# Sequence edits in a minibinder against a phosphoribosyltransferase domain protein

The target is a phosphoribosyltransferase domain-containing protein from Micromonosporaceae.

Target sequence: MSASWWTAFRDGLTDLVLPTDCAGCGAERVPLRIGVCPACVVALEGLTPFHTAPSPRPAGLPPLVAMGPYAGPLRGALLAYKERGHHRLAPPMGALLAVAVAELTAAASDQPVTLVPVPSTPSAARARHGDHMMRLAGHAVRRLRATGRHAELVQPLRAGRRPDSASLDTTERVTAAESSLRVRAAGISVYRHRPMMRGTLVVVDDIVTTGATLAAVTRRLREADMQVAGVAVLAATRLRRSARERRRTPLPGSQVNDSLSRTRDDGRASAG

Starting binder sequence: SRGPLRELMYKEYKGMGQEEIDRLLGDHATPEQLREFRRILRESKDPDEYLRRVAAWHARVLRERAQ

Predicted structure:
């Protein structure tokens, strides 16, 4: 393979995949090999993953860790990745997702971990030029392996069309999302015939809003005898402090359902 | 507590030849700014030092563009 084709191909990809502006903050004319500027790398790595839950919490939602709020450089990078086709952001975003997985599973760090990405609908995958959560989860697995963890990826579910859920309460949203999920026989077969996949099972998604999709995915997996230990996401909207944090500094009676799920801003997550 | 993003960023630049780096960054910086960037890359011994110095360099570049 000639060096000239690789140089020309990479230069073209650099112009198309590494735009002149930072995905995190919009800074122009900066060196962007991973899609974000050095200041946004500092900001993103300054995030501390945290346990959280939507309010109200959907029934059956397992423990959840987010890397950060859906704001600032994290929001900008997520929008560029999932909505503007900046697929070169998958390695850095996947690496951040792996940090959330490691935090979630810290008490079981000696066990294998298996990631289950929330499935994309076929139409969403076409609109995004591929399955954005599969890419993200793949890079998270690569990062986990690079840090010495046994990590695998499985896709036991597929998503069909989901009814508009904007007017539904929490329980109704979970039921609607669950009805759109189907078991993929090949994915279940892979899970059952590979003993390494019987360690800690973690559902992964990019953004949590109401948690309805995550609860639905968890329920469908449990019905297939796949027990979910937890959920890891990059971003949480409308943050609620965990029960542990609330005991330190109680919030005055705030119980607000996150209506951002009505905007479907989280892409694939809204399909569940 | 090393950051995976700074590791990716450092690895990408350390793995390239100097001529390739100059070609990629030549549209983003003055010759003086490029000389400083190349010094940072040459002198930095790990991703933590690299990120700190390149973030400061980037902030200076942005301030100089705004003038």
């Amino acid at each position: 393979m000639s060096a000239s084709w690789w140089t020309a191909f990479r230069d073209g990809l650099t112009d198309l995949v590494l735009p002149t502006d930072c995905a995190g903050c919009g800074a122009e004319r900066v060196p962007l090999r991973i899609g974000v500027c050095p200041a946004c790398v500092v900001a993103l790595e300054g995030l501390t993953p945290f346990h959280t839950a939507p309010s109200p919490r959907p029934a059956g939602l397992p423990p959840l860790v987010a890397m950060g709020p859906y704001a600032g450089p994290l929001r900008g990078a997520l929008l560029a990745y999932k909505e503007r086709g900046h697929h070169r952001l998958a390695p850095p975003m996947g690496a951040l997702l792996a940090v959330a997985v490691a935090e979630l599973t810290a008490a079981a760090s000696d066990q294998p971990v298996t990631l289950v990405p929330v499935p994309s609908t076929p139409s969403a995958a076409r609109a995004r030029h591929g399955d954005h959560m599969m890419r993200l989860a793949g890079h998270a697995v690569r990062r986990l392996r690079a840090t010495g963890r046994h990590a695998e990826l499985v896709q036991p579910l597929r998503a069909g069309r989901r009814p508009d859920s904007a007017s539904l309460d929490t329980t109704e949203r979970v039921t609607a999302a669950e009805s759109s999920l189907r078991v993929r026989a090949a994915g279940i077969s892979v899970y059952r015939h590979r003993p390494m996949m019987r360690g800690t099972l973690v559902v992964v998604d990019d953004i949590v809003t109401t948690g309805a999709t995550l609860a639905a995915v968890t329920r469908r997996l449990r019905e297939a005898d796949m027990q979910v230990a937890g959920v890891a996401v990059l971003a949480a909207t409308r943050l609620r402090r965990s029960a542990r944090e609330r005991r330190r500094t109680p919030l005055p009676g705030s119980q607000v359902n996150d209506s951002l799920s009505r905007t479907r801003d989280d892409g694939r997550a809204s399909a569940g | 507590s090393r950051g995976p993003l700074r590791e990716l960023m450092y690895k990408e630049y350390k793995g390239m030849g100097q001529e390739e780096i100059d070609r990629l960054l030549g549209d983003h910086a003055t010759p003086e700014q490029l000389r400083e960037f190349r010094r940072i890359l040459r002198e930095s011994k790990d991703p933590d030092e690299y990120l700190r110095r390149v973030a400061a360099w980037h902030a200076r570049v942005l301030r100089e563009r705004a003038q």

All structures and binding outcomes here were predicted by computation, and none was measured in an assay.

Design 1. Modelling Arg6Trp/Leu24Ile suggested much poorer binding to the target. In the starting binder, Arg6 of helix 1 lay against target Glu45, forming a salt bridge and a backbone hydrogen bond. Leu24 of helix 2 rested on target Arg33. The edited binder could not be placed reliably. Losing arginine's charge was a plausible cause, but neither edit could be blamed alone.

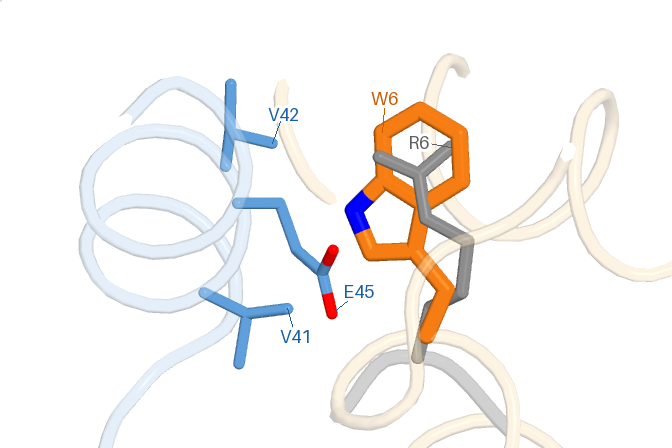
Arg6Trp near target Val41, Val42 and Glu45, with the old side chain gray, the new one orange and target residues blue. These views use one predicted model apiece and draw its polar contacts as dashes; some don't hold up in repeat predictions, and the text doesn't count them.

Design 2. With Pro4Lys, the binder was predicted to bind far less readily. Pro4, early in helix 1, had nestled against target Ala95, Val99 and Arg143, and the lysine variant had no dependable pose. A compact, nonpolar ring probably suited this patch better than a flexible side chain carrying positive charge toward an arginine.

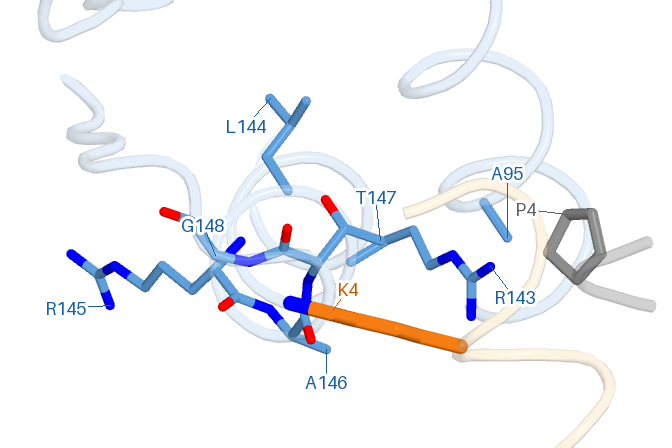
Pro4Lys laid onto the earlier pose, with target Ala95 and the stretch from Arg143 to Gly148.

Design 3. Predicted binding, given Leu51Pro, dropped. From binder helix 4, Leu51 had covered Pro38, Val41 and Val42, a hydrophobic face of a target helix. The variant's placement was uncertain. Proline has less reach than leucine and lacks a backbone NH, so it may have both uncovered the patch and distorted helix 4.

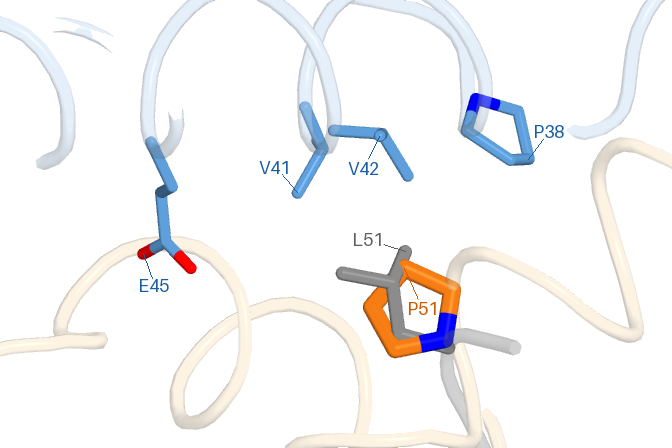
Leu51Pro beside target Pro38, Val41, Val42 and Glu45.

Design 4. Modelling Arg6Asn pointed to much weaker binding. No trustworthy complex emerged. Asparagine is short and neutral, and cannot form arginine's salt bridge with target Glu45. Replacing Arg6 alone was thus enough for a large predicted loss. The starting binder remained the working design.

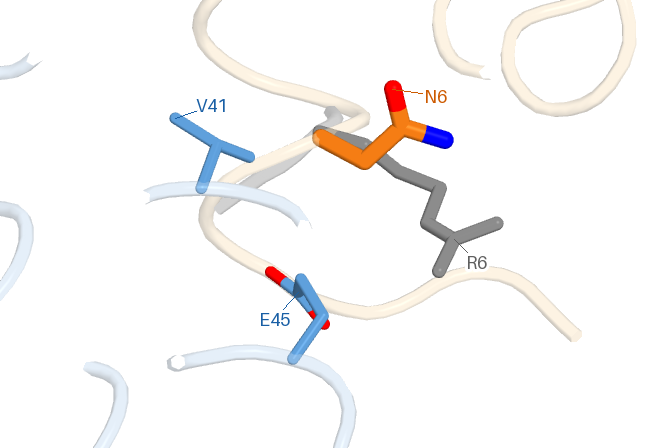
Arg6Asn near target Val41 and Glu45.

Design 5. Carrying Ala55Val, the binder was expected to bind more readily. Ala55 in helix 4 had only grazed target Pro38, whereas valine packed against the ring, probably filling spare room at the edge of the hydrophobic patch. Although binder Pro4 lost its contact with target Val99, this became the working design.

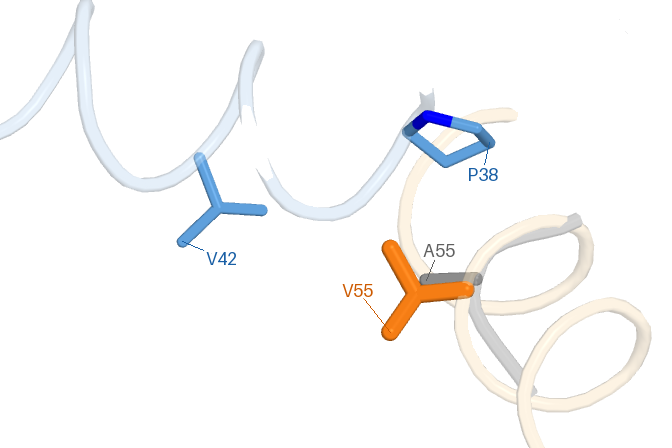
Ala55Val beside target Pro38 and Val42, with the old binder laid onto the new pose.

Design 6. Computed binding, given Glu7Ala, fell. Glu7 in helix 1 had formed a salt bridge with target Arg143, and alanine made no lasting contact. Elsewhere, binder Tyr13 gained packing on target Pro31, and binder Glu20 paired with target Arg33. These gains apparently did not make up for the missing charge pair, and Glu7 was retained.

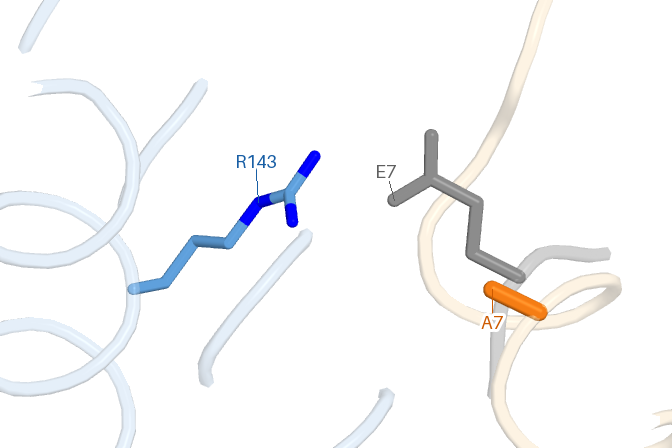
Glu7Ala near target Arg143.

Design 7. Modelling Gly3Glu suggested poorer binding. Gly3, in the loop before helix 1, had just brushed target Glu45. The new glutamate pressed against it, and binder His58 gained contact with target Pro31. Bringing two negative charges together may have cost more than the added packing returned, so glycine stayed.

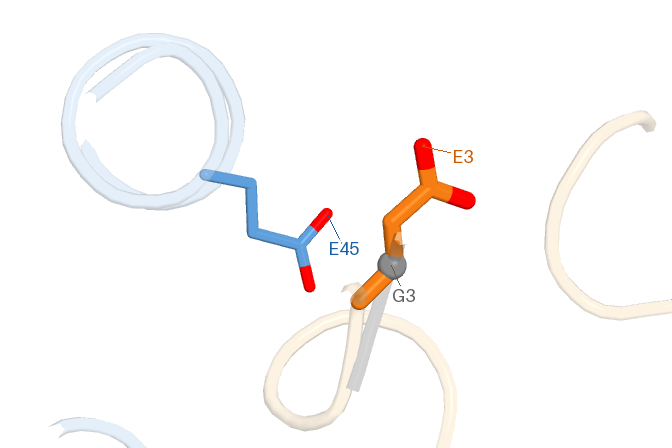
Gly3Glu near target Glu45.

Design 8. With Leu51Val, the binder was predicted to bind less readily. Leucine had packed on target Pro38, Val41 and Val42, but the shorter valine only skimmed Pro38 and Val42. Binder Tyr13 gained contact with target Pro31, while binder Arg65 lost its hydrogen bond to the backbone of target Arg29. As with proline, insufficient reach was a likely cause, and leucine was kept.

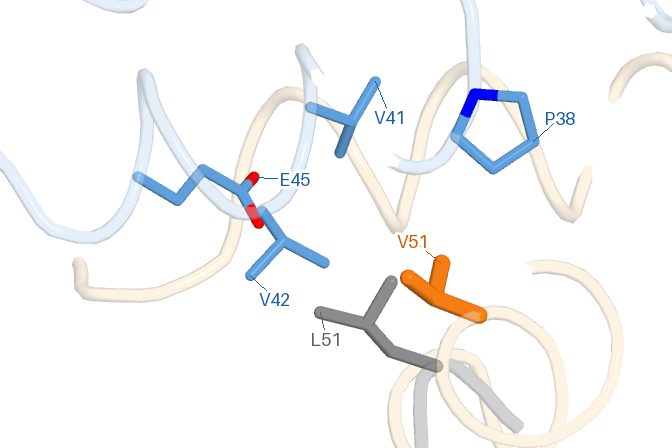
Leu51Val beside target Pro38, Val41, Val42 and Glu45.

Design 9. Expected binding, given Met9Tyr, declined. Met9 in helix 1 had lightly touched target Ile34 and Val41. Tyrosine packed on both and on Pro38, and hydrogen-bonded to the backbone of target Pro31. Binder Glu20 also gained a salt bridge with target Arg33. These richer contacts did not explain the loss, and the edit was dropped.

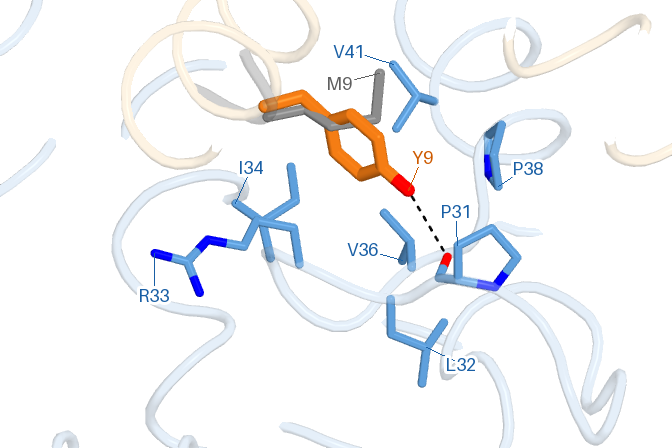
Met9Tyr among target Pro31 to Ile34, Val36, Pro38 and Val41.

Design 10. Modelling Leu8Ile/Asp27Glu indicated better binding. Leu8 in helix 1 had packed on target Pro91 and Pro92, while isoleucine made lighter contact with those two and with Ile34 and Ala95. Position 27 in helix 2 had no lasting target contact with either acid. The contacts offered no clear explanation, and neither edit could be credited alone. Both entered the working design.

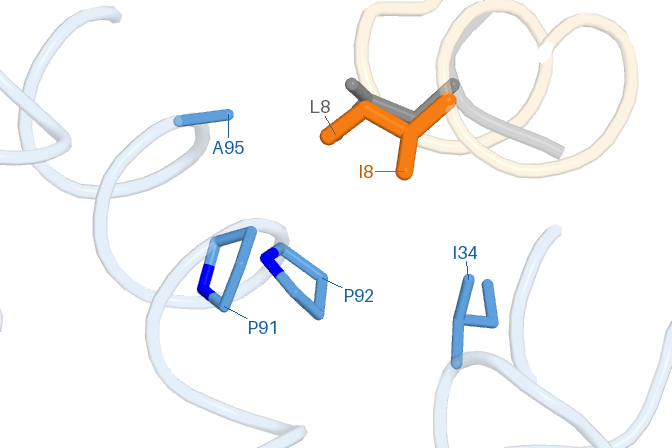
Leu8Ile near target Ile34, Pro91, Pro92 and Ala95.

Design 11. Bearing Glu7Phe, the binder was predicted to bind far less readily. The salt bridge to target Arg143 gave way to a glancing contact from the aromatic ring. Neither a small nor a large nonpolar side chain had replaced Glu7 successfully, which suggested that its negative charge mattered. Glutamate stayed.

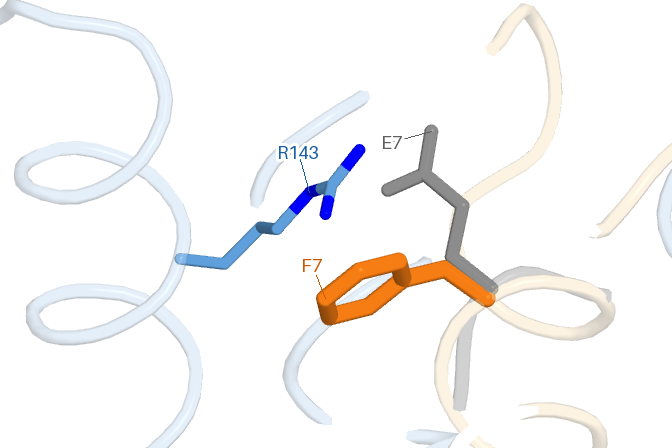
Glu7Phe near target Arg143.

Design 12. Predicted binding, given Tyr50Phe, rose. Neither residue at this helix 4 position kept up any contact with the target. Removing the hydroxyl may have improved the binder's own packing next to Leu51, though the interface contacts could not show this. Phe50 joined the working design.

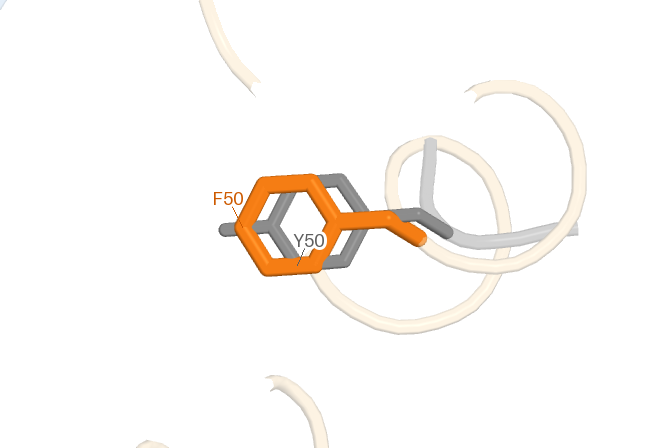
Tyr50Phe, with no target residue close enough to be drawn.

Design 13. Modelling Ala29Leu suggested stronger binding. This position, in the binder loop after helix 2, made no sustained target contact before or after. Any benefit was presumably indirect, perhaps from the larger hydrophobic side chain steadying the binder's fold. The edit was carried forward.

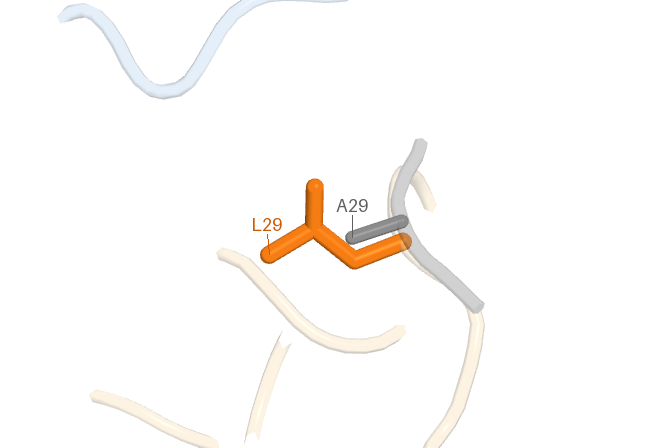
Ala29Leu, with no target residue near enough to appear.

Design 14. With Leu25Val, the binder was expected to bind less readily. Both residues packed on target Pro31 from helix 2, so no lost contact accounted for the result. Valine is shorter, branches close to the backbone and favors helices less, any of which might have loosened the fit. Leucine was retained.

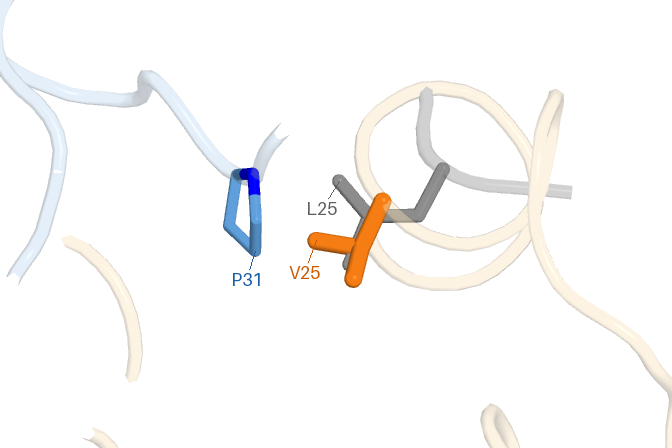
Leu25Val beside target Pro31.

Design 15. Computed binding, given Tyr13Ile, dropped. In the working design, Tyr13 of helix 1 lay against target Arg33 and hydrogen-bonded to the backbone of Pro31 and Arg33. Isoleucine, which has no hydroxyl, packed on target Leu32 instead. Binder Ile8 settled against target Ile34, but binder Glu12 lost its packing and salt bridge with Arg33. The weakened hold on this target loop probably explained the loss, and tyrosine stayed.

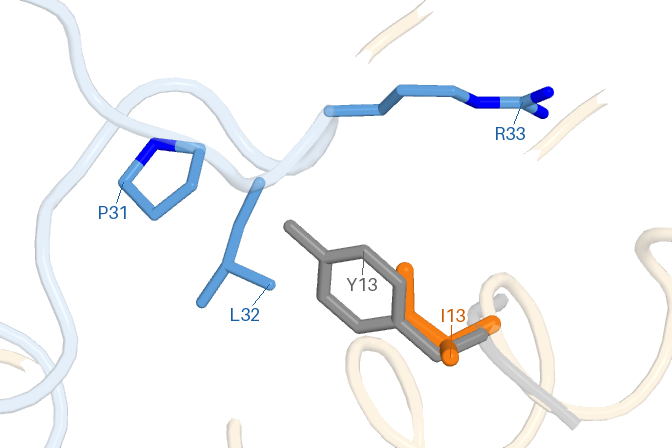
Tyr13Ile near target Pro31, Leu32 and Arg33.

Design 16. Modelling Tyr13His pointed to much poorer binding. The variant could not be positioned reliably. Histidine is aromatic and can form hydrogen bonds, but it is shorter than tyrosine. Like isoleucine, it probably could not both cover target Arg33 and reach the loop backbone. The edit was discarded.

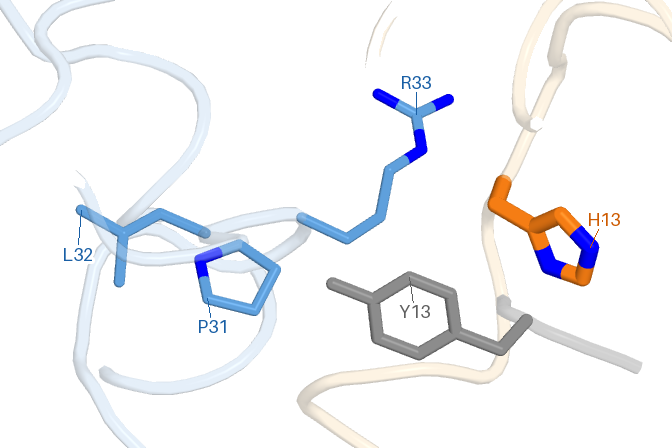
Tyr13His laid onto the earlier pose, with target Pro31, Leu32 and Arg33.

The best binder overall was design 13, carrying Leu8Ile/Asp27Glu/Ala29Leu/Tyr50Phe/Ala55Val. It was predicted to bind far better than the starting binder, and its interface was modelled with confidence.

Final binder sequence: SRGPLREIMYKEYKGMGQEEIDRLLGEHLTPEQLREFRRILRESKDPDEFLRRVVAWHARVLRERAQ

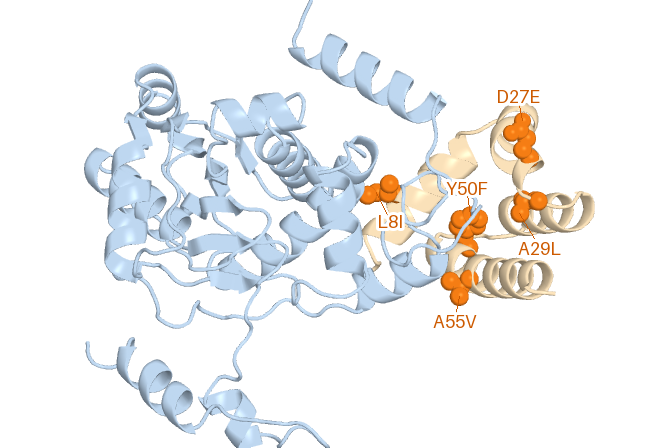
The final complex, with the target pale blue, the binder pale orange and side chains that differ from the start as orange spheres.

On binder helix 1, the predictions favored complementary charges: Arg6 opposite target Glu45, Glu7 opposite Arg143 and, less directly tested, Glu12 opposite Arg33. They favored a compact Pro4 against target Ala95 and Arg143, and a tyrosine at position 13 to bond with the backbone of target Pro31 and Arg33. Leu5, never edited, lay against target Val41, Leu44, Glu45, Pro92 and Leu96.

Elsewhere, they favored nonpolar side chains with enough reach: Leu51 across target Pro38, Val41 and Val42, Val55 against Pro38, and Leu25 against Pro31. Binder His28, Val54, Trp57, His58 and Arg65 completed the interface but went untested. Away from the target, Phe50 and Leu29 were also preferred.

The predictions argued against removing the charges at positions 6 and 7, placing an acid near target Glu45 or a lysine near Arg143, and shortening residues 13, 25 or 51. As Met9Tyr showed, extra contacts alone did not ensure better predicted binding.